Minibinder design against a Pricia carboxypeptidase-like regulatory domain-containing protein

Target sequence: MKTVFLFVSLMLSMAAAAQSYGSVSGTIIDMEMNGEPLLFANIELKGAQKSAQTNLNGNFEIAEVDPGTYILAISFPGYETLEMPVKIEQNKRVSVQRELNAKSIDIGAALQAEGISKRQISGLVSSSSR

Starting binder, the first reference: DNDDRPLTPEQERAVKRFVFLMAVITSRVAESGDVELLEEFHKVALGRLDRFAKRQNLPNRVKDGLRKMIEDDYERLRELFQ

Computed backbone of the complex, before any changes:
Amino acid sequence: MKTVFLFVSLMLSMAAAAQSYGSVSGTIIDMEMNGEPLLFANIELKGAQKSAQTNLNGNFEIAEVDPGTYILAISFPGYETLEMPVKIEQNKRVSVQRELNAKSIDIGAALQAEGISKRQISGLVSSSSR
Amino acid sequence: DNDDRPLTPEQERAVKRFVFLMAVITSRVAESGDVELLEEFHKVALGRLDRFAKRQNLPNRVKDGLRKMIEDDYERLRELFQ
Repeated sequence: MKTVFLFVSLMLSMAAAAQSYGSVSGTIIDMEMNGEPLLFANIELKGAQKSAQTNLNGNFEIAEVDPGTYILAISFPGYETLEMPVKIEQNKRVSVQRELNAKSIDIGAALQAEGISKRQISGLVSSSSR
Repeated sequence: DNDDRPLTPEQERAVKRFVFLMAVITSRVAESGDVELLEEFHKVALGRLDRFAKRQNLPNRVKDGLRKMIEDDYERLRELFQ
């Protein structure tokens, strides 16, 4: 009797913890750079208040997500933002593979928006434009 | 190979975008403070430069300028992380 109650209680606790989370993972491809992986793209799982960045292989993972339906937003400065719905289920990993396309942008404005100064750009480009 | 040749407008746009892309990625590596990530990124960046320069048929002076940019950023961050 007591032994059975202990096992049931432990099983319930383990089951509850196991049922709490799923994950989403994937790969992002840079169409502007001839299909190279897109490094450090921003990945946001809207509604879960979770985010990640792609690594040096263009891969990302957002773990420990409560089950539900969310919007996965994939962005990088100077590229078209991609949004897609994803359904997260307990003990499951959703896998995605998507491509980002560059948009027509003013590179100077994009650098300023990121707070990045690359003064040597004009030196490289100007001398080549002679 | 004519090292003095000017870039075409298409090559100029490609170089500007390459520099922008590298600047964004380098900034994010800098924010990480992760020395191992910096070392791996340095190798990846040089490999991407080689492929990019070949694909765009860039003059050596432009490729060398881009390489210097990558090396300067690497040295600065390597010192910063230590």

All structures and binding effects described here are computed predictions, not measurements.

Design 1. L7A is expected to leave the complex about as strong as before. In this binder loop, leucine has no steady target contact and alanine only grazes target V125, so there seems little to gain or lose.

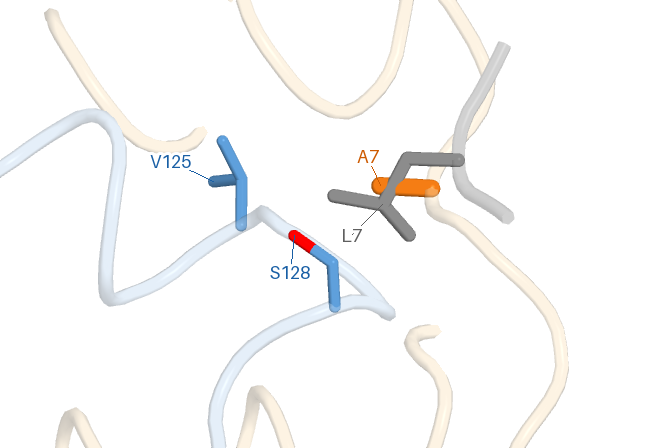
L7A near target V125 and S128, with the old side chain gray, the new one orange and target residues blue. Dashes in these pictures mark polar contacts in a single prediction; the text goes by what most predictions agree on, which may be fewer bonds.

Design 2. In this model, I25R + G65A appears to leave the binder far worse at binding. In the reference, I25 on helix 1 rests against target L39, F40 and F76, while G65 on helix 3 only brushes target L124. The variant has no reliable placement on the target, so its contacts cannot be read. Putting a charge on that hydrophobic patch is a plausible cause.

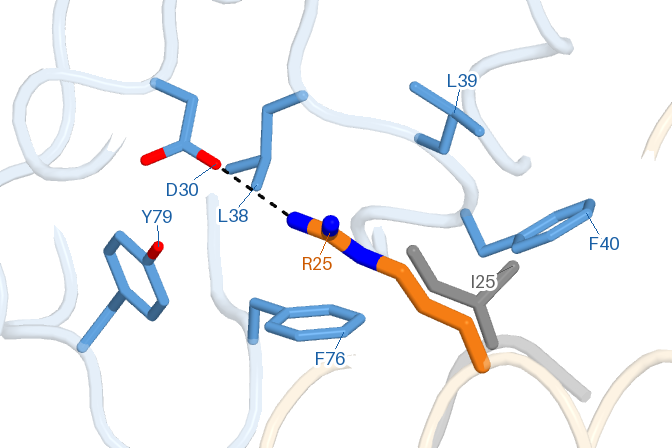
I25R with target D30, L39, F40 and F76.

Design 3. Computed for F20M + R55E: essentially unaltered binding. On helix 1, methionine keeps the phenylalanine's contacts with target P77 and L111 and trades A110 for Y79 and I107. On helix 2, E55 stays against target N34 and adds a hydrogen bond to it. One hydrophobic side chain may simply stand in for another at position 20.

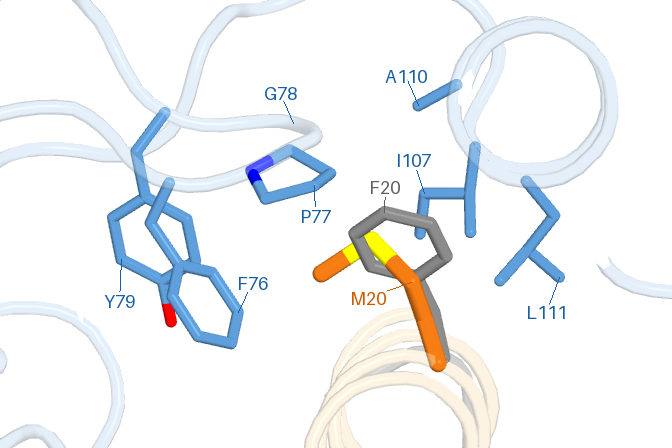
F20M with target P77, Y79, I107, A110 and L111.

Design 4. The R17E + G65D variant is dropped, with weaker predicted binding. R17 on helix 1 forms a salt bridge with target E32 and a hydrogen bond to the target's K103 backbone. Glutamate loses both and puts like charges together. That repulsion may outweigh the new hydrogen bond from binder D65 to target S127, though the swaps are not separated.

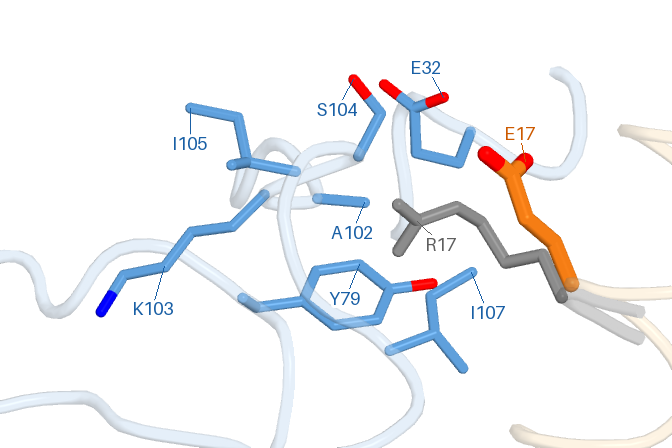
R17E with target E32, A102 and K103.

Design 5. With I25R alone, the binder is predicted to hold the target far more loosely. Arginine forms a salt bridge with target D30 and still touches F40, but loses the isoleucine's contacts with L39 and F76. The salt bridge apparently cannot pay for bringing a charge into this nonpolar patch. This swap could by itself account for design 2.

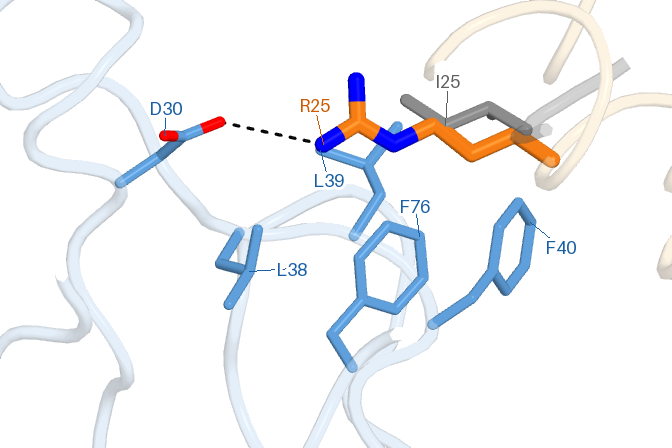
I25R with target D30, L38, L39, F40 and F76.

Design 6. F20Y is expected to strengthen the complex, and becomes the reference. The ring keeps its contacts with target P77, A110 and L111, adds G78, I107 and E114, and hydrogen-bonds to the P77 backbone. Tyrosine seems to suit a spot where a hydrophobic target helix meets a loop with an available backbone partner.

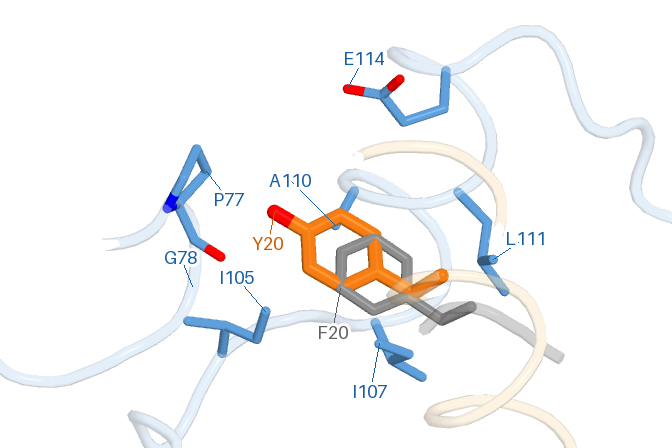
F20Y with target P77, G78, I107, A110, L111 and E114.

Design 7. K16L + R48K appears to improve binding in this model, and both swaps are carried forward. On helix 1, leucine meets the same target residues as lysine did, I107, L111 and I121, probably a better match without the charge. On helix 2, K48 keeps the arginine's hydrogen bond to the target's P37 backbone and forms a salt bridge with E36. Either swap could supply the gain, which comes even though binder Y20 loses its hydrogen bond.

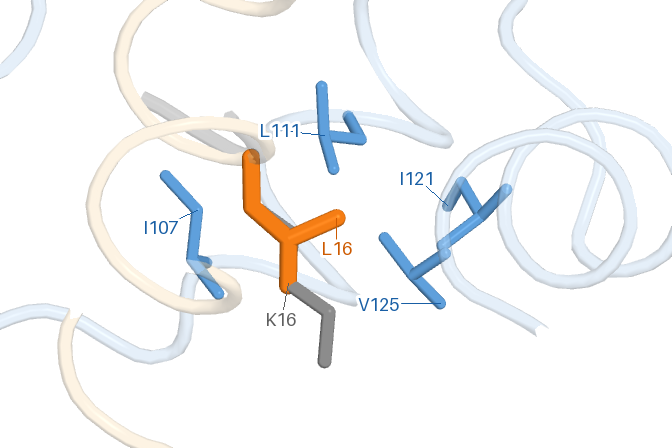
K16L with target I107, L111 and I121.

Design 8. Computed for L21M + K48Y: much weaker binding. On helix 1, methionine touches target M33 and F76 just as leucine does. Y48 lies against target M33 and E36, but gives up the lysine's salt bridge and backbone hydrogen bond. Those losses are the more visible explanation, although methionine may contribute.

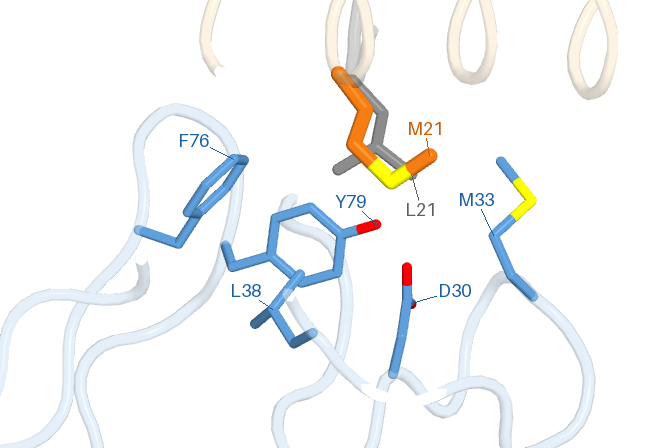
L21M with target M33, L38 and F76.

Design 9. The L7E + L21Y variant is predicted to bind less well and is set aside. Binder E7 keeps the leucine's contact with target V125 in this reference and adds hydrogen bonds to S126. Y21 retains target M33 and F76, reaches L38 and hydrogen-bonds to the P37 backbone. These gains do not explain the decline, but hydrogen bonds lost at binder D4, R17 and R61 might.

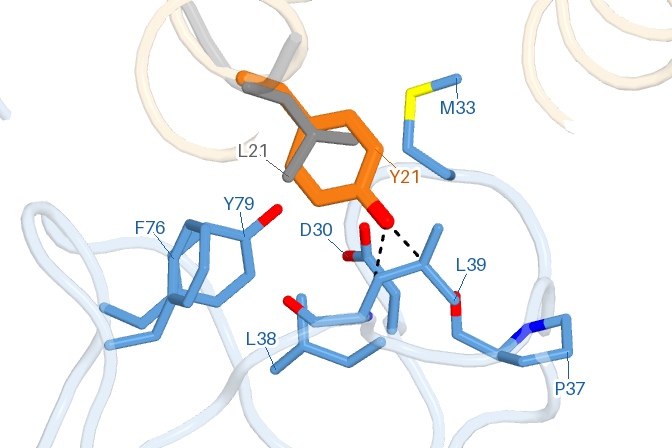
L21Y with target M33, P37, L38 and F76.

Design 10. With R55Y, the modelled binder holds the target much as the reference does. Tyrosine stays against target N34 but cannot keep the arginine's salt bridge to E36. That bridge seems dispensable, perhaps because binder K48 and R51 also pair with the same glutamate.

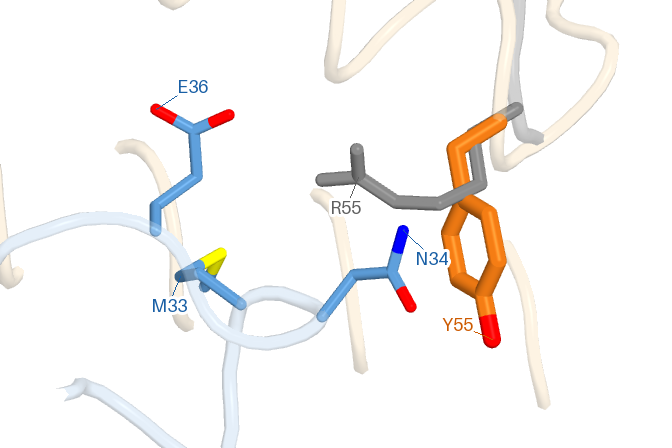
R55Y with target M33, N34 and E36.

Design 11. R51N + R61L is expected to weaken the complex greatly. On helix 2, asparagine reduces the salt bridge with target E36 to a hydrogen bond. On helix 3, leucine loses the arginine's hydrogen bond to the target's S126 backbone and only skims S127, a polar stretch that probably offers it little. Binder L16 also loses target L111. The cost cannot be assigned to one swap.

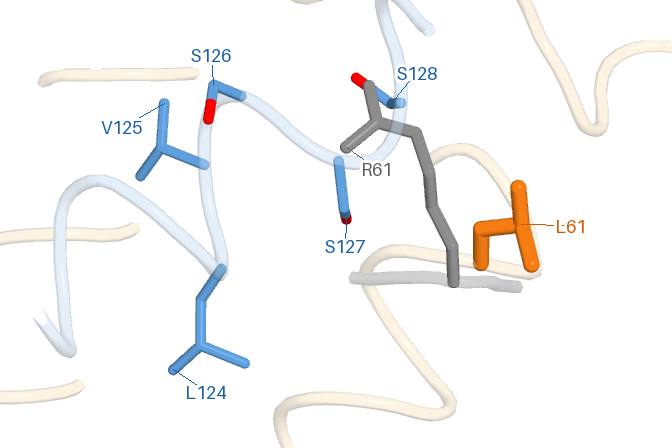
R61L with target S126, S127 and S128.

Design 12. In this model, L21M + I25R leaves the binder much poorer at binding. M21 keeps target M33 but exchanges F76 for Y79. R25 again pairs with target D30, and this time retains L39, F40 and F76. Lost contact alone therefore seems not to explain arginine's record here, and burying its charge is the likelier problem.

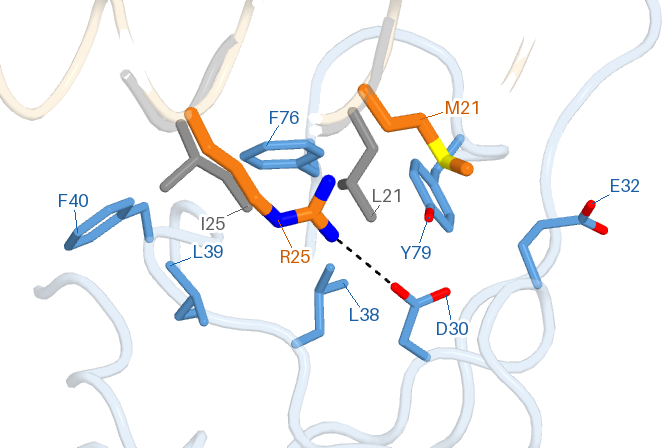
I25R and L21M with target D30, L39, F40, F76 and Y79.

Design 13. Computed for L21I + V29Y: little change in binding. I21 keeps target M33 and shifts from F76 to Y79, while Y29 on helix 1 touches target F40 as valine does. Both sites stay uncharged and packed, and the larger ring finds no additional partner.

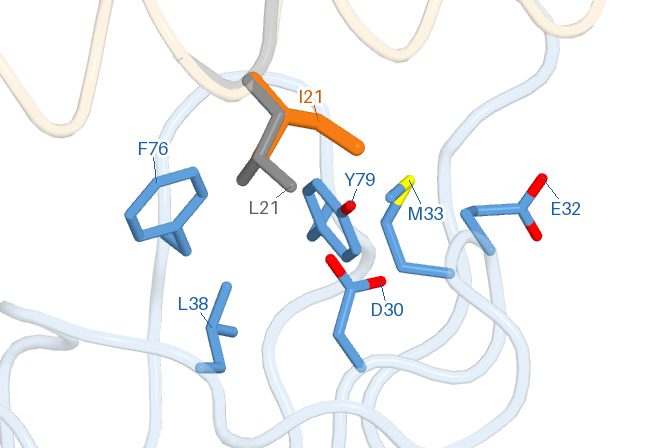
L21I with target M33, F76 and Y79.

Design 14. The D4H + R51K variant is dropped, as its predicted binding is weaker. In the binder's opening loop, D4 hydrogen-bonds to target S127 and S128, whereas histidine only grazes that tail. K51 preserves the salt bridge with target E36. This points tentatively to position 4, although D4's bond to S128 also disappears in design 10 without evident cost.

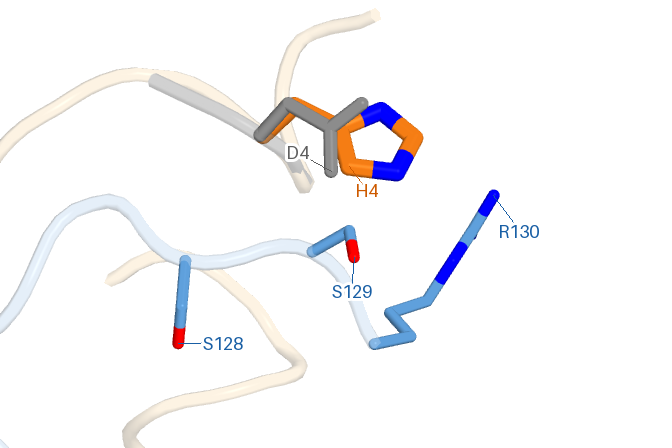
D4H with target S128, S129 and R130.

Design 15. With I25Y + R28Q, the binder is predicted to grip the target more tightly, and this becomes the reference. Y25 keeps target L39, F40 and F76, adds L38 and hydrogen-bonds to the L39 backbone. Unlike arginine, it offers a polar tip without a charge. Q28, also on helix 1, stays against target F40 but leaves P77, and trades a hydrogen bond to the F40 backbone for one to Q53. Both swaps are plausible contributors.

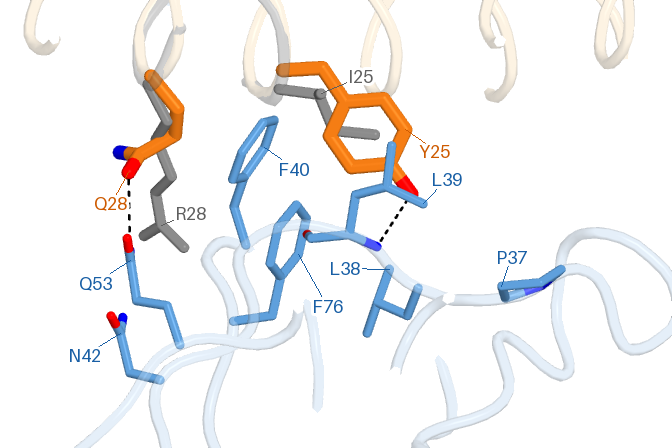
I25Y and R28Q with target L38, L39, F40, Q53 and F76.

Design 16. R17H + R51Q is expected to leave the complex about as stable as the reference. H17 keeps the arginine's contact with target E32, adds M33 and hydrogen-bonds to Y79. Q51 loses the salt bridge and hardly reaches target E36. Either the changes offset each other or neither arginine is essential here.

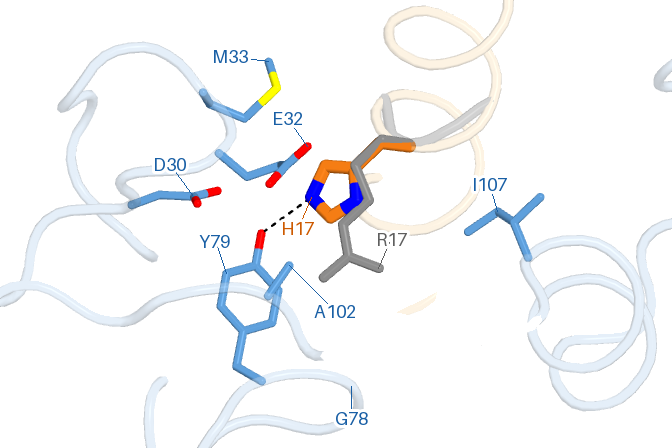
R17H with target E32, M33 and Y79.

Design 17. In this model, F18W + V62I appears to make binding no better or worse. On helix 1, tryptophan meets only target M33, as phenylalanine does. On helix 3, isoleucine firms up a faint contact with target L124, while neighbouring binder R61 loses its hydrogen bond to target S126. The added bulk brings no evident net benefit.

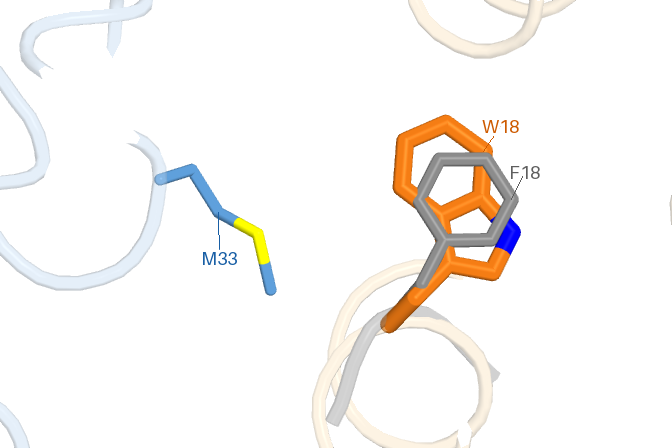
F18W with target M33.

The best overall is design 15, carrying K16L + F20Y + I25Y + R28Q + R48K. It has a confidently modelled interface and is predicted to bind far better than the start.

Final sequence: DNDDRPLTPEQERAVLRFVYLMAVYTSQVAESGDVELLEEFHKVALGKLDRFAKRQNLPNRVKDGLRKMIEDDYERLRELFQ

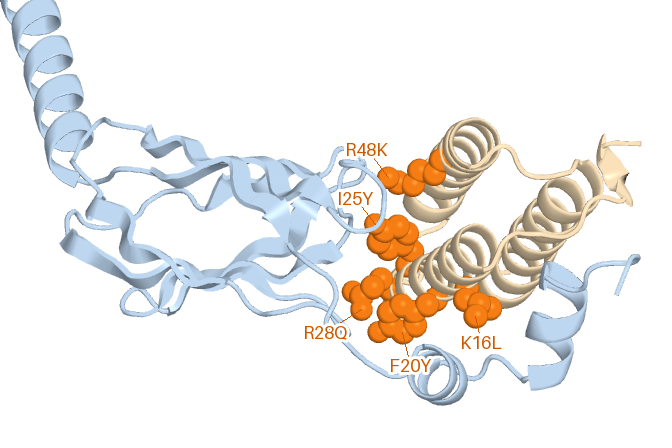
The final complex, with the target pale blue, the binder pale orange and side chains that differ from the start as orange spheres.

The predictions favor a binder whose first helix covers the target's hydrophobic patches with uncharged side chains. Tyrosine at binder position 20, between target P77 and the helix bearing I107 and L111, is the only gain traced to a single swap. Leucine at 16 against target I107, L111 and I121, and tyrosine at 25 against target L39, F40 and F76, each belong to a favored pair. Glutamine at 28 accompanies that second tyrosine and reaches target Q53. At binder position 21, leucine or isoleucine appears adequate beside the target's M33 and F76 patch.

Around this core, the predictions favor lysine at binder position 48, facing target E36 and the P37 backbone, and keeping binder R61 and, less certainly, D4 near the target's serine-rich tail. Binder position 55 is permissive, and extra bulk at 18, 29 or 62 shows no benefit. The clearest thing to avoid is arginine at 25, even with a salt bridge available. On the weaker evidence of paired swaps, the predictions also disfavor an acid at 17 beside target E32, tyrosine at 48, and methionine or tyrosine at 21.